# Fitting a minibinder to a bacterial DUF2241 domain

How can a small protein cover a hydrophobic patch while accommodating the charges beside it? On this bacterial DUF2241 domain-containing protein, the site is mostly helical, with leucines, valines and alanines lying among acidic side chains. Burying the nonpolar groups can pay, but burying a charge without a partner is costly.

Target sequence: MPGETDLARMLATLDVVQRPGRFAFVTGEWPTLAADAAATIHEDEGPTYVVTTEQADAAGAPVDFEAAWLTLTVHSALEAVGLTAAFSAVLGEAGIPCNVLAGYHHDHLLVPADRADEAVSVLRSLAG

Starting binder, 63 residues: GLNPSPSAYAVLAFLQELYKDFYKEGRVEEFLKIFERILKIFKNPDDVEWMKKEIEKLMKEYQ

The predicted pose of the binder on its target:
Amino acid sequence: MPGETDLARMLATLDVVQRPGRFAFVTGEWPTLAADAAATIHEDEGPTYVVTTEQADAAGAPVDFEAAWLTLTVHSALEAVGLTAAFSAVLGEAGIPCNVLAGYHHDHLLVPADRADEAVSVLRSLAG
Amino acid sequence: GLNPSPSAYAVLAFLQELYKDFYKEGRVEEFLKIFERILKIFKNPDDVEWMKKEIEKLMKEYQ
Repeated sequence: MPGETDLARMLATLDVVQRPGRFAFVTGEWPTLAADAAATIHEDEGPTYVVTTEQADAAGAPVDFEAAWLTLTVHSALEAVGLTAAFSAVLGEAGIPCNVLAGYHHDHLLVPADRADEAVSVLRSLAG
Repeated sequence: GLNPSPSAYAVLAFLQELYKDFYKEGRVEEFLKIFERILKIFKNPDDVEWMKKEIEKLMKEYQ
């Protein structure tokens, strides 16, 4: 059962897992993407799909930004002080843009694909 | 006076809770290493100075 040392233990066991592939944020009517998107957000302007660049290319959807998908291995802590907010702020201070996707089980950070190794290194340095 | 950024506020809140956990485990020296690594990433000297002052204040409270 988590106790008074939970944040230190979470940080000591924290790792960053990079999901294979490169990802894109696309919008519009893409029936083939809707079924298999890694994430979907329903917005007033239409849906946003987070998909691999291969999926976007196959559907003919334009790709303006290629992302690496990083998952923080600790479970989401709904009432804890914002570990993910702090990590995303640190990435920003390092000059690495970051898009946060809050999952039920884990938080995810999408960073520029060509900055993935640097982002992982920064995040792991915070773990110790 | 100091004009810390929104990033510094978010990171300070995390660092304060982290310090409390490390203190309870008798591992303050490990906390200080993480703190130093984070400070090196921040380029705004107001952010760095402010976070140092706030953490020093918290550490004095925990003596």

All structures and outcomes here are computed from models of the interface, not measured. Each mutant is made from the running best and compared with it.

## Helix 1 and the hydrophobic patch

Binder V11, in helix 1, only grazes target A86, A89 and V90. Imagine a binder differing only by V11L. How would its predicted affinity compare?

Result: Lower. Leucine settles against A86 and V90, but binder S7 loses its hydrogen bond to target E93. The extra bulk may shift the helix enough to break that bond.

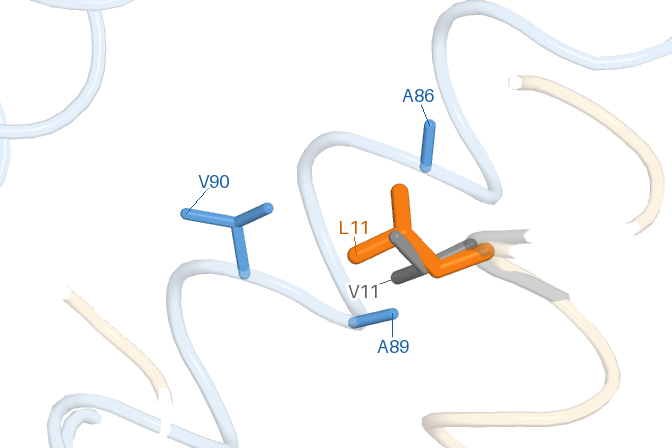
V11L beside target A86, A89 and V90, with the old side chain gray, the new one orange and target residues blue. Each close-up shows one of several predicted models, with close polar atoms joined by dashes; a bond that most other predictions lack is treated as absent in the text.

Binder F22 in helix 1 rests on target A8, and I38 in helix 2 on target L126. Is F22Y/I38S a predicted gain, loss or wash?

Result: A predicted loss. The model cannot place this mutant reliably. Serine probably gives up hydrophobic cover of L126, though the tyrosine could also contribute.

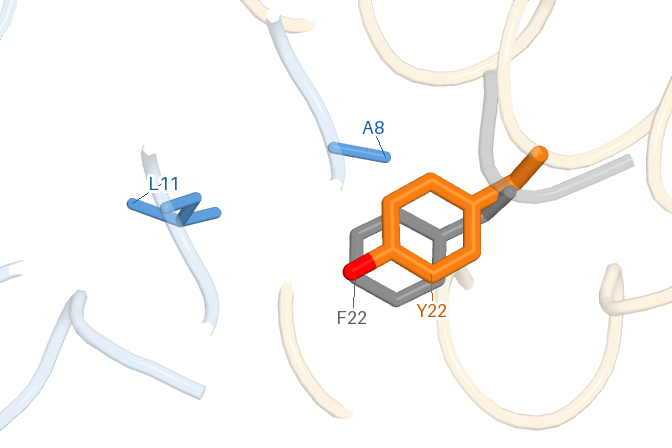
F22Y near target A8 and L11.

V11L returns at the spot skimming target A86, A89 and V90, now with a change at binder F42, a loop residue against target E93. Is V11L/F42Y a poorer binder in the model?

Result: Yes, predicted to be poorer. Leucine again meets A86 and V90, and tyrosine keeps the E93 contact. Binder S7 trades E93 for A89, and binder I41 also leaves E93. Tyrosine apparently cannot rescue V11L.

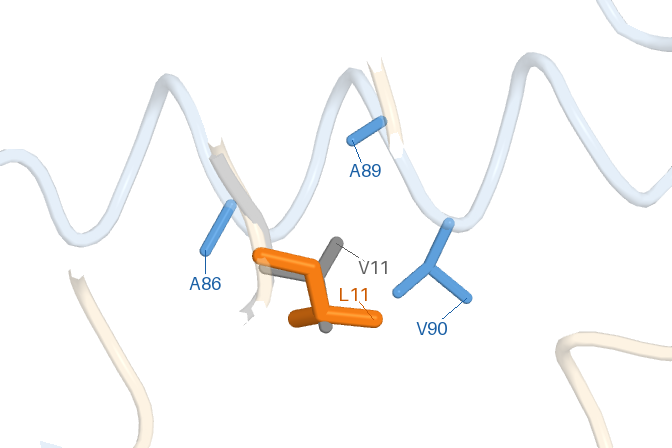
V11L beside target A86, A89 and V90.

Binder F14, in helix 1, lies against target L7, L83 and A86, while I38 covers target L126. A colleague expects F14D/I38F to bind more poorly. Do the predictions agree?

Result: Yes, predicted binding weakens, with no dependable pose. Aspartate would put a charge among nonpolar groups, and the larger residue at 38 might add crowding.

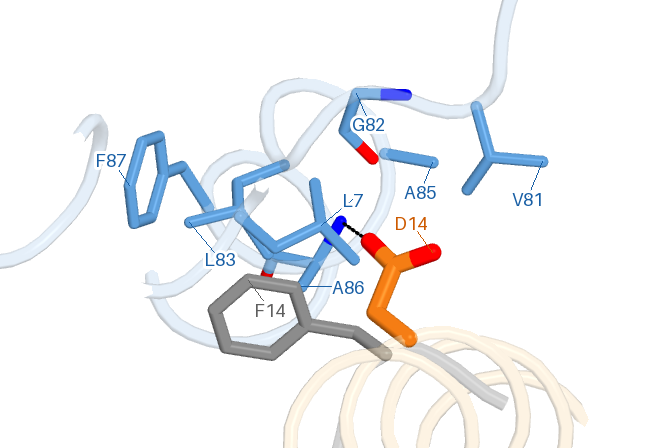
F14D with target L7, L83, A86 and their neighbours.

Now F14E/D47E changes that same ring on target L7, L83 and A86, plus a helix 3 aspartate near the like charge of target E93. How would modelled affinity compare?

Result: Far lower, and the placement is uncertain. Glutamate at 14 probably suits the oily patch poorly, while glutamate at 47 retains the negative charge.

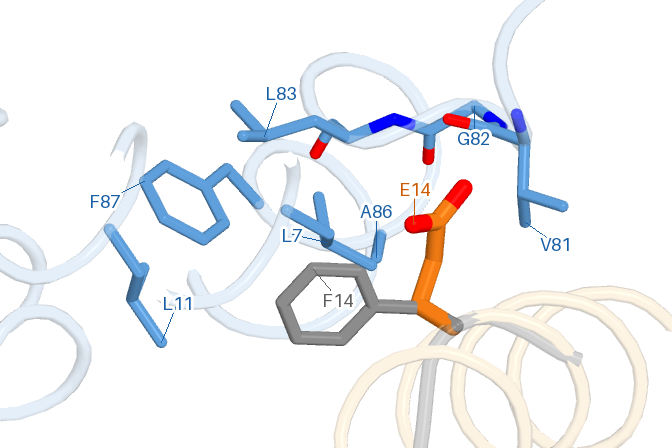
F14E, overlaid on the earlier pose, near target L7, L83 and A86.

Binder E17 in helix 1 brushes target L7 and V81, and loop residue K43 brushes target E93. Is E17F/K43V a computed gain, loss or wash?

Result: A large predicted loss, without a trustworthy pose. Removing a positive charge near E93 could matter, but such faint original contacts explain little.

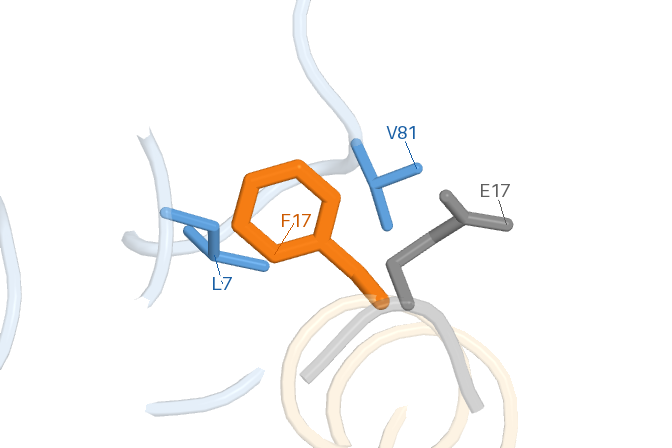
E17F, overlaid on the earlier pose, near target L7 and V81.

## Along the length of helix 1

Binder A10 makes light contact with target A86 and A89. Is A10R predicted to be a poorer binder than the running best?

Result: No, an equivalent one in the model. Arginine merely grazes A86, so its long side chain probably escapes toward solvent. The starting design remains the running best.

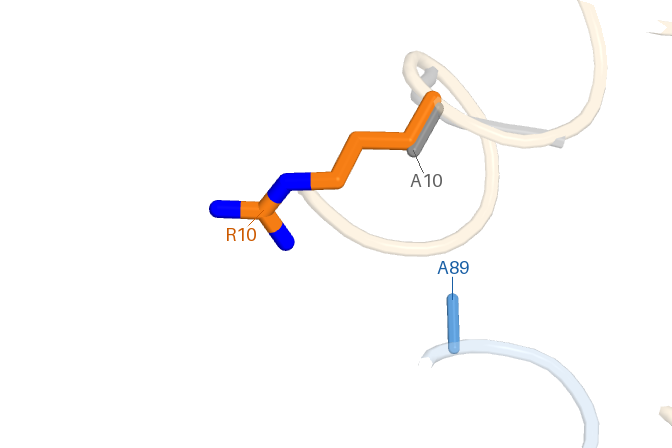
A10R near target A89.

Binder V11 skims target A86, A89 and V90, while L18 nestles against target L7 and L11. Would you share a colleague's expectation that V11W/L18F binds more poorly?

Result: The prediction sides with your colleague, and offers no reliable pose. Two larger rings may overfill the interface. That fits the V11L result, although L18F is never tested alone.

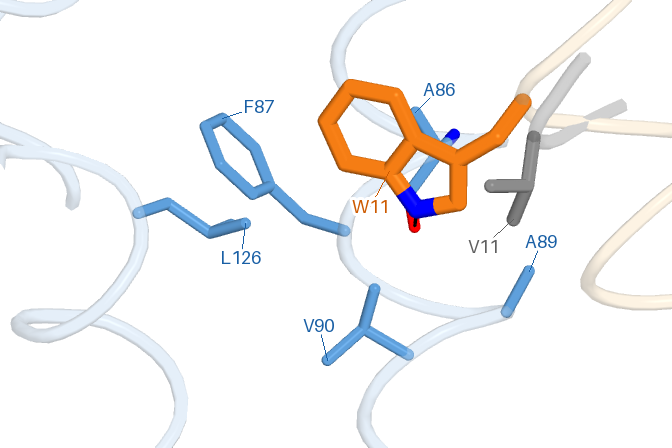
V11W among target A86, F87, A89, V90 and L126.

Binder A13 has no persistent target contact, and F22 rests on target A8. Picture A13D/F22L. Where would its predicted affinity fall?

Result: Roughly unchanged. Aspartate stays clear of the target, and leucine still covers A8, suggesting that a ring is optional there. Binder D21 leaves target T5, and both it and binder E25 approach the like charge of target D6.

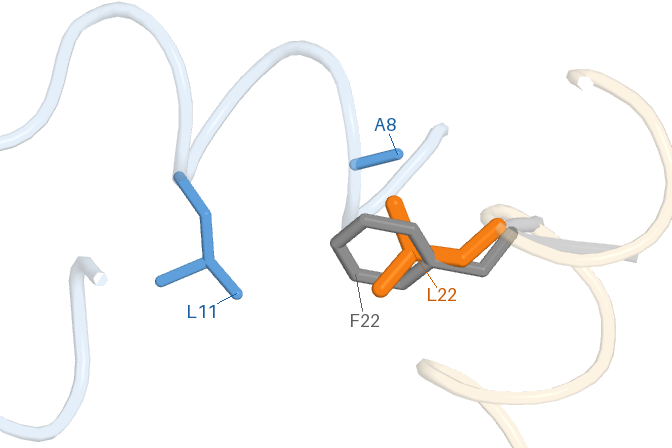
F22L near target A8 and L11.

F14V changes only the binder ring that spans target L7, L83 and A86. In the model, is that a gain, loss or wash?

Result: A predicted loss, with the pose left uncertain. Valine is nonpolar but short, and less comfortable in a helix. Hydrophobicity alone seems insufficient here.

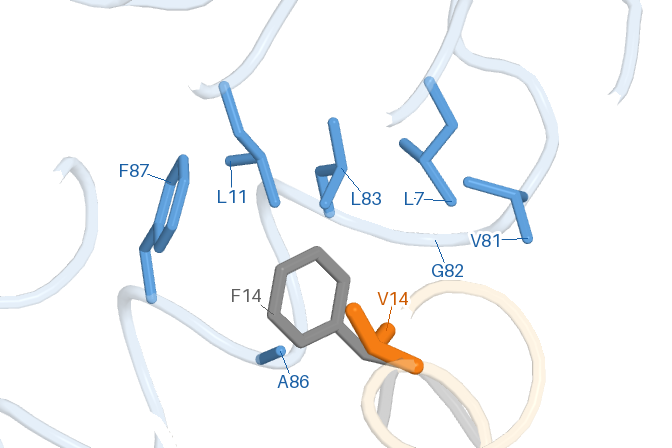
F14V with target L7, L11, L83 and A86.

Binder S7 touches and hydrogen-bonds to target E93. R37, in helix 2, lies against target S125 and bonds to its backbone. Is S7W/R37E computed to be a poorer binder?

Result: Yes, far poorer in the prediction, with no settled placement. Tryptophan may be too bulky, and glutamate cannot donate arginine's hydrogen bond. Either could be responsible.

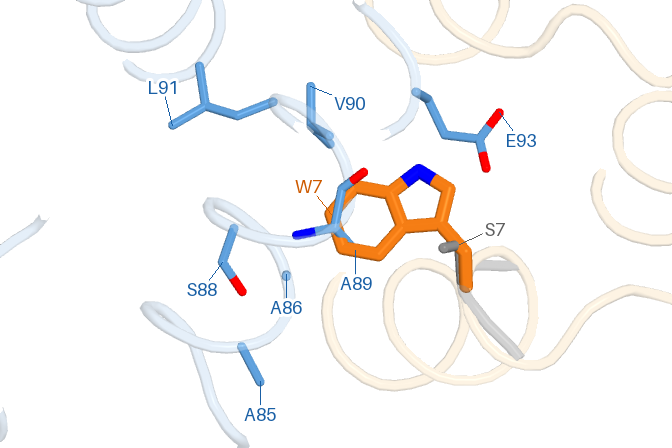
S7W, overlaid on the earlier pose, near target A89, V90 and E93.

With binder F14 on target L7, L83 and A86, and E17 grazing target L7 and V81, consider F14P/E17D. Your colleague expects weaker binding. What is your opinion?

Result: Predicted binding is much weaker, and no pose is convincing. Proline removes the ring and a backbone hydrogen-bond donor, probably distorting the helix. Aspartate also favors helices less than glutamate does.

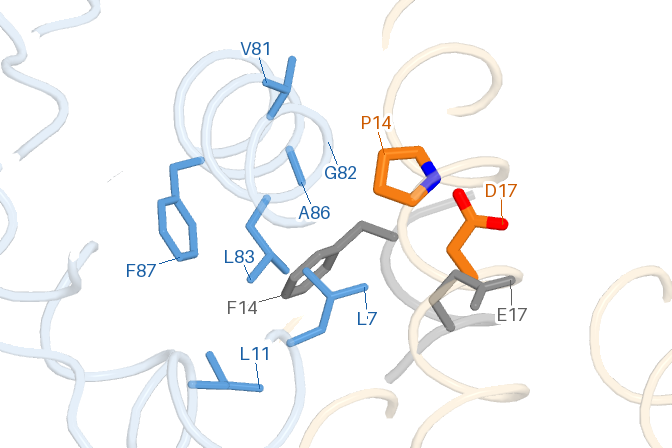
F14P/E17D near target L7, V81, L83 and A86.

## The two ends of helix 1

Binder F22 sits on target A8, and K24 just reaches target E4. Imagine F22H/K24R. How would its computed affinity compare?

Result: About the same. Histidine keeps the A8 contact, while arginine leans on E4 and hydrogen-bonds to its backbone. That exposed bond may be worth little in competition with water.

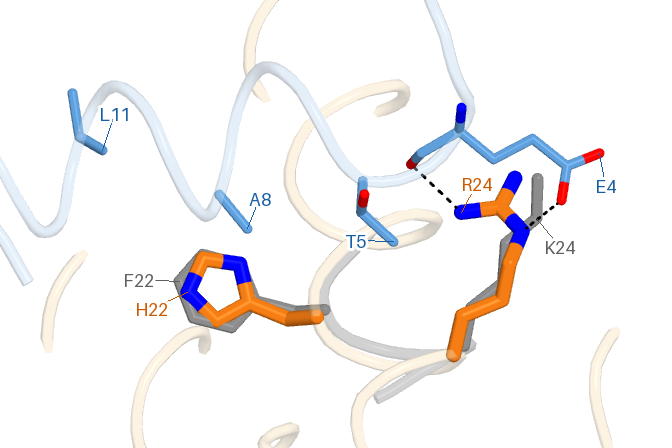
F22H/K24R near target E4, T5, A8 and L11.

S7A removes the binder hydroxyl that hydrogen-bonds to target E93. Would the model show a gain, loss or wash?

Result: A predicted wash. Alanine still touches E93 without the bond. Elsewhere, binder D21 shifts from target T5 to D6, and binder E25 nears D6's charge. The serine bond seems dispensable, so its loss is unlikely to explain V11L by itself.

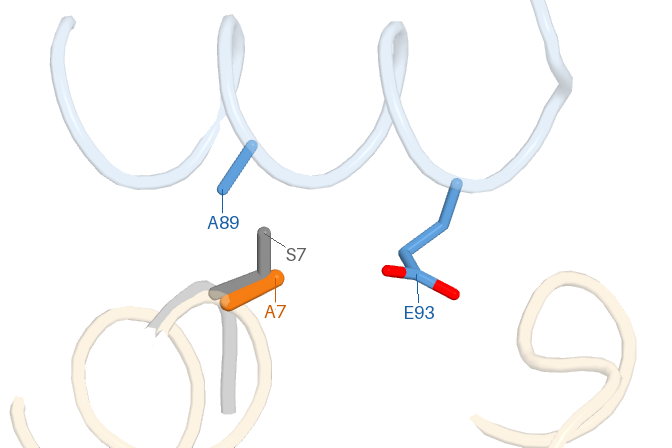
S7A beside target A89 and E93.

S7N/K24A changes the binder serine bonded to target E93 and the lysine brushing target E4. Is it predicted to bind more poorly?

Result: No, it is a better binder in the model and becomes the running best. Asparagine keeps the E93 bond and also reaches target A89, while alanine has no lasting target contact. The broader contact may help, as may alanine's preference for helices; neither change is isolated.

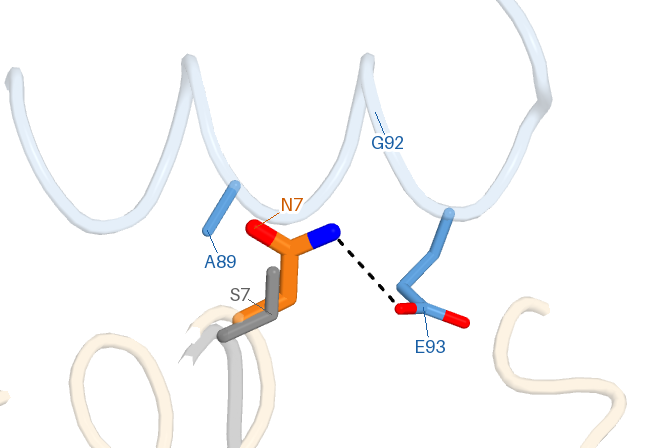
S7N beside target A89, G92 and E93.

Binder D21 touches target L7 and hydrogen-bonds to its backbone. A colleague thinks D21S will weaken binding. Does the model agree?

Result: No, predicted binding strengthens, and D21S joins the running best. Serine hydrogen-bonds to the backbone of target E4, T5 and A8, and fits against E4 and L7. A small, neutral hydroxyl probably tucks in more easily than a carboxylate near acidic E4 and D6.

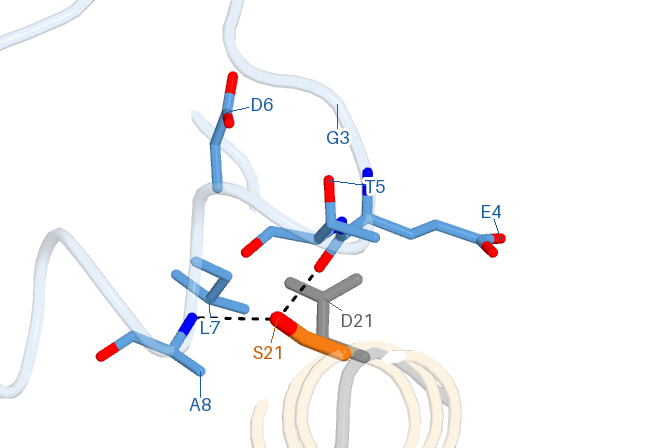
D21S beside target E4, T5, D6, L7 and A8.

## Helix 2, its loop and the edges of the site

Binder R37 hydrogen-bonds to the backbone of target S125, and F42 lies against target E93. How would R37T/F42V compare in predicted affinity?

Result: Higher, so both changes carry forward. Threonine only grazes S125, and valine keeps the E93 contact. Binder S5 and the backbone of binder A8 now hydrogen-bond to E93 in place of N7. Binder V11 settles on target A89, while binder I41 leaves target V90 and E93. The smaller side chains may let the binder reseat, though their separate roles are unknown.

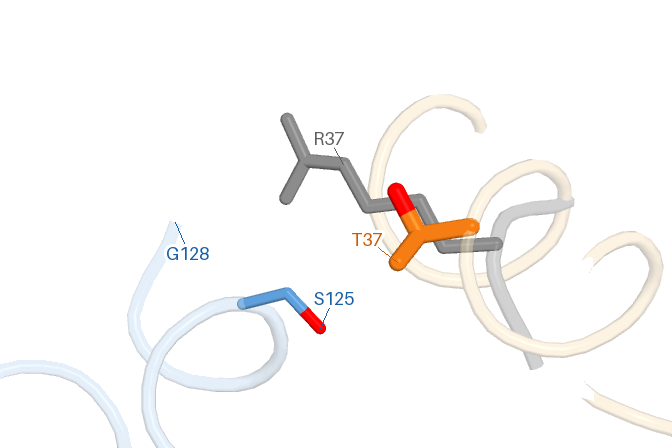
R37T near target S125 and G128.

Binder S21 bonds to the backbone of target E4, T5 and A8. K43 shares a backbone-to-backbone hydrogen bond with target E93 and rests on A94. Is S21K/K43E a modelled gain, loss or wash?

Result: A large predicted loss, with no reliable placement. Lysine probably cannot fit serine's niche, and glutamate brings negative charge near E93.

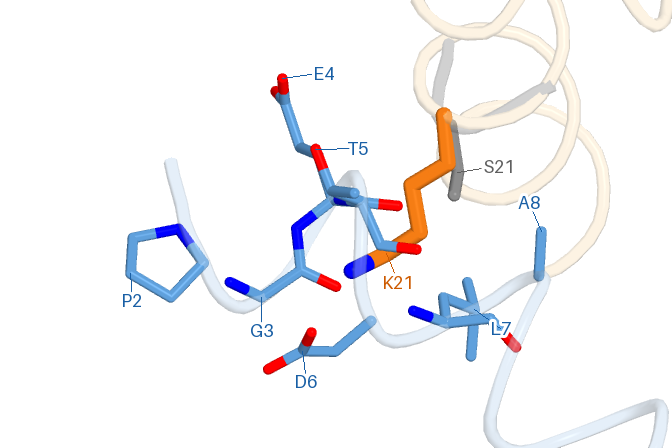
S21K, overlaid on the earlier pose, near target E4, T5, L7 and A8.

Binder N7 lies against target A89 and E93, and I34, in helix 2, lightly touches target L11 and L126. Is N7H/I34A predicted to be a poorer binder?

Result: Yes, far poorer in the model. Histidine keeps both contacts and adds target G92, while alanine loses touch with the target. Binder I41 regains target V90, and K43 bonds to target A94's backbone but nears positively charged target R115. These contacts hardly explain so large a drop; I34 may have supported the binder's own core.

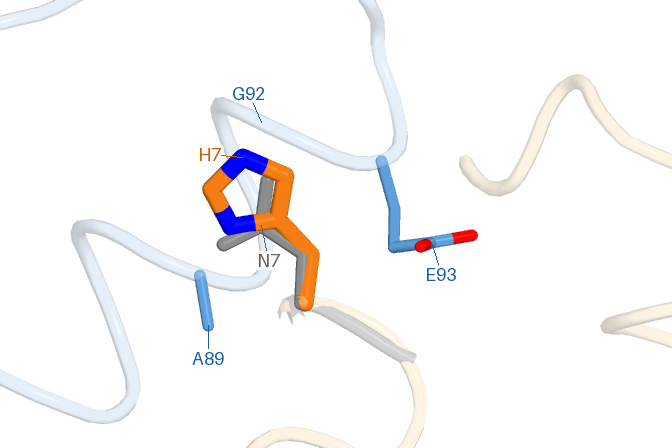
N7H beside target A89, G92 and E93.

## What this target wants

The overall best carries S7N/D21S/K24A/R37T/F42V. It is predicted to bind far better than the start, with a confidently modelled interface.

Final sequence: GLNPSPNAYAVLAFLQELYKSFYAEGRVEEFLKIFETILKIVKNPDDVEWMKKEIEKLMKEYQ

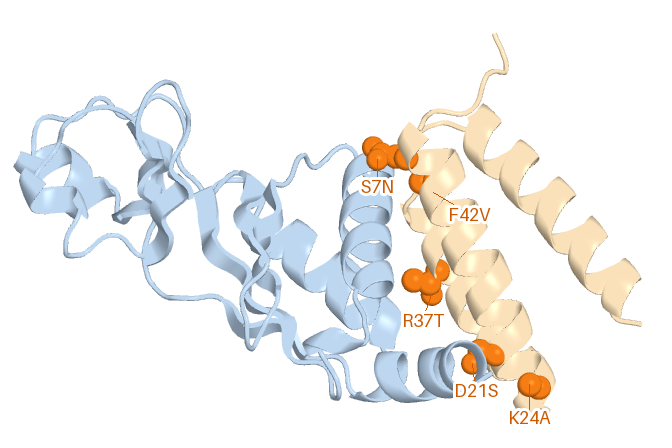
The final complex, with the target pale blue, the binder pale orange and side chains that differ from the start as orange spheres.

The predictions favor a hydrophobic center. Binder F14 spans target L7, L11, L83 and A86, and every mutant replacing it fares worse. Binder L18 covers target L7 and L11, while V11 meets A89 and V90. On helix 2, I38 covers target L126, and I41 reaches A94 and V122.

At one edge, the model prefers a small, neutral hydrogen-bonding residue at binder position 21, serine, facing the backbone of target E4, T5 and A8. At the other, it surrounds target E93 with hydrogen bonds from binder S5 and the backbones of A8 and K43, with N7 and V42 alongside. The compact T37 and V42 are favored as a pair. Binder positions 10, 13, 22 and 24 appear more tolerant.

The predictions argue against enlarging binder position 11, or putting an acid, a short side chain or proline at 14. They also suggest caution in replacing I34, I38 or K43, although that evidence comes only from paired changes.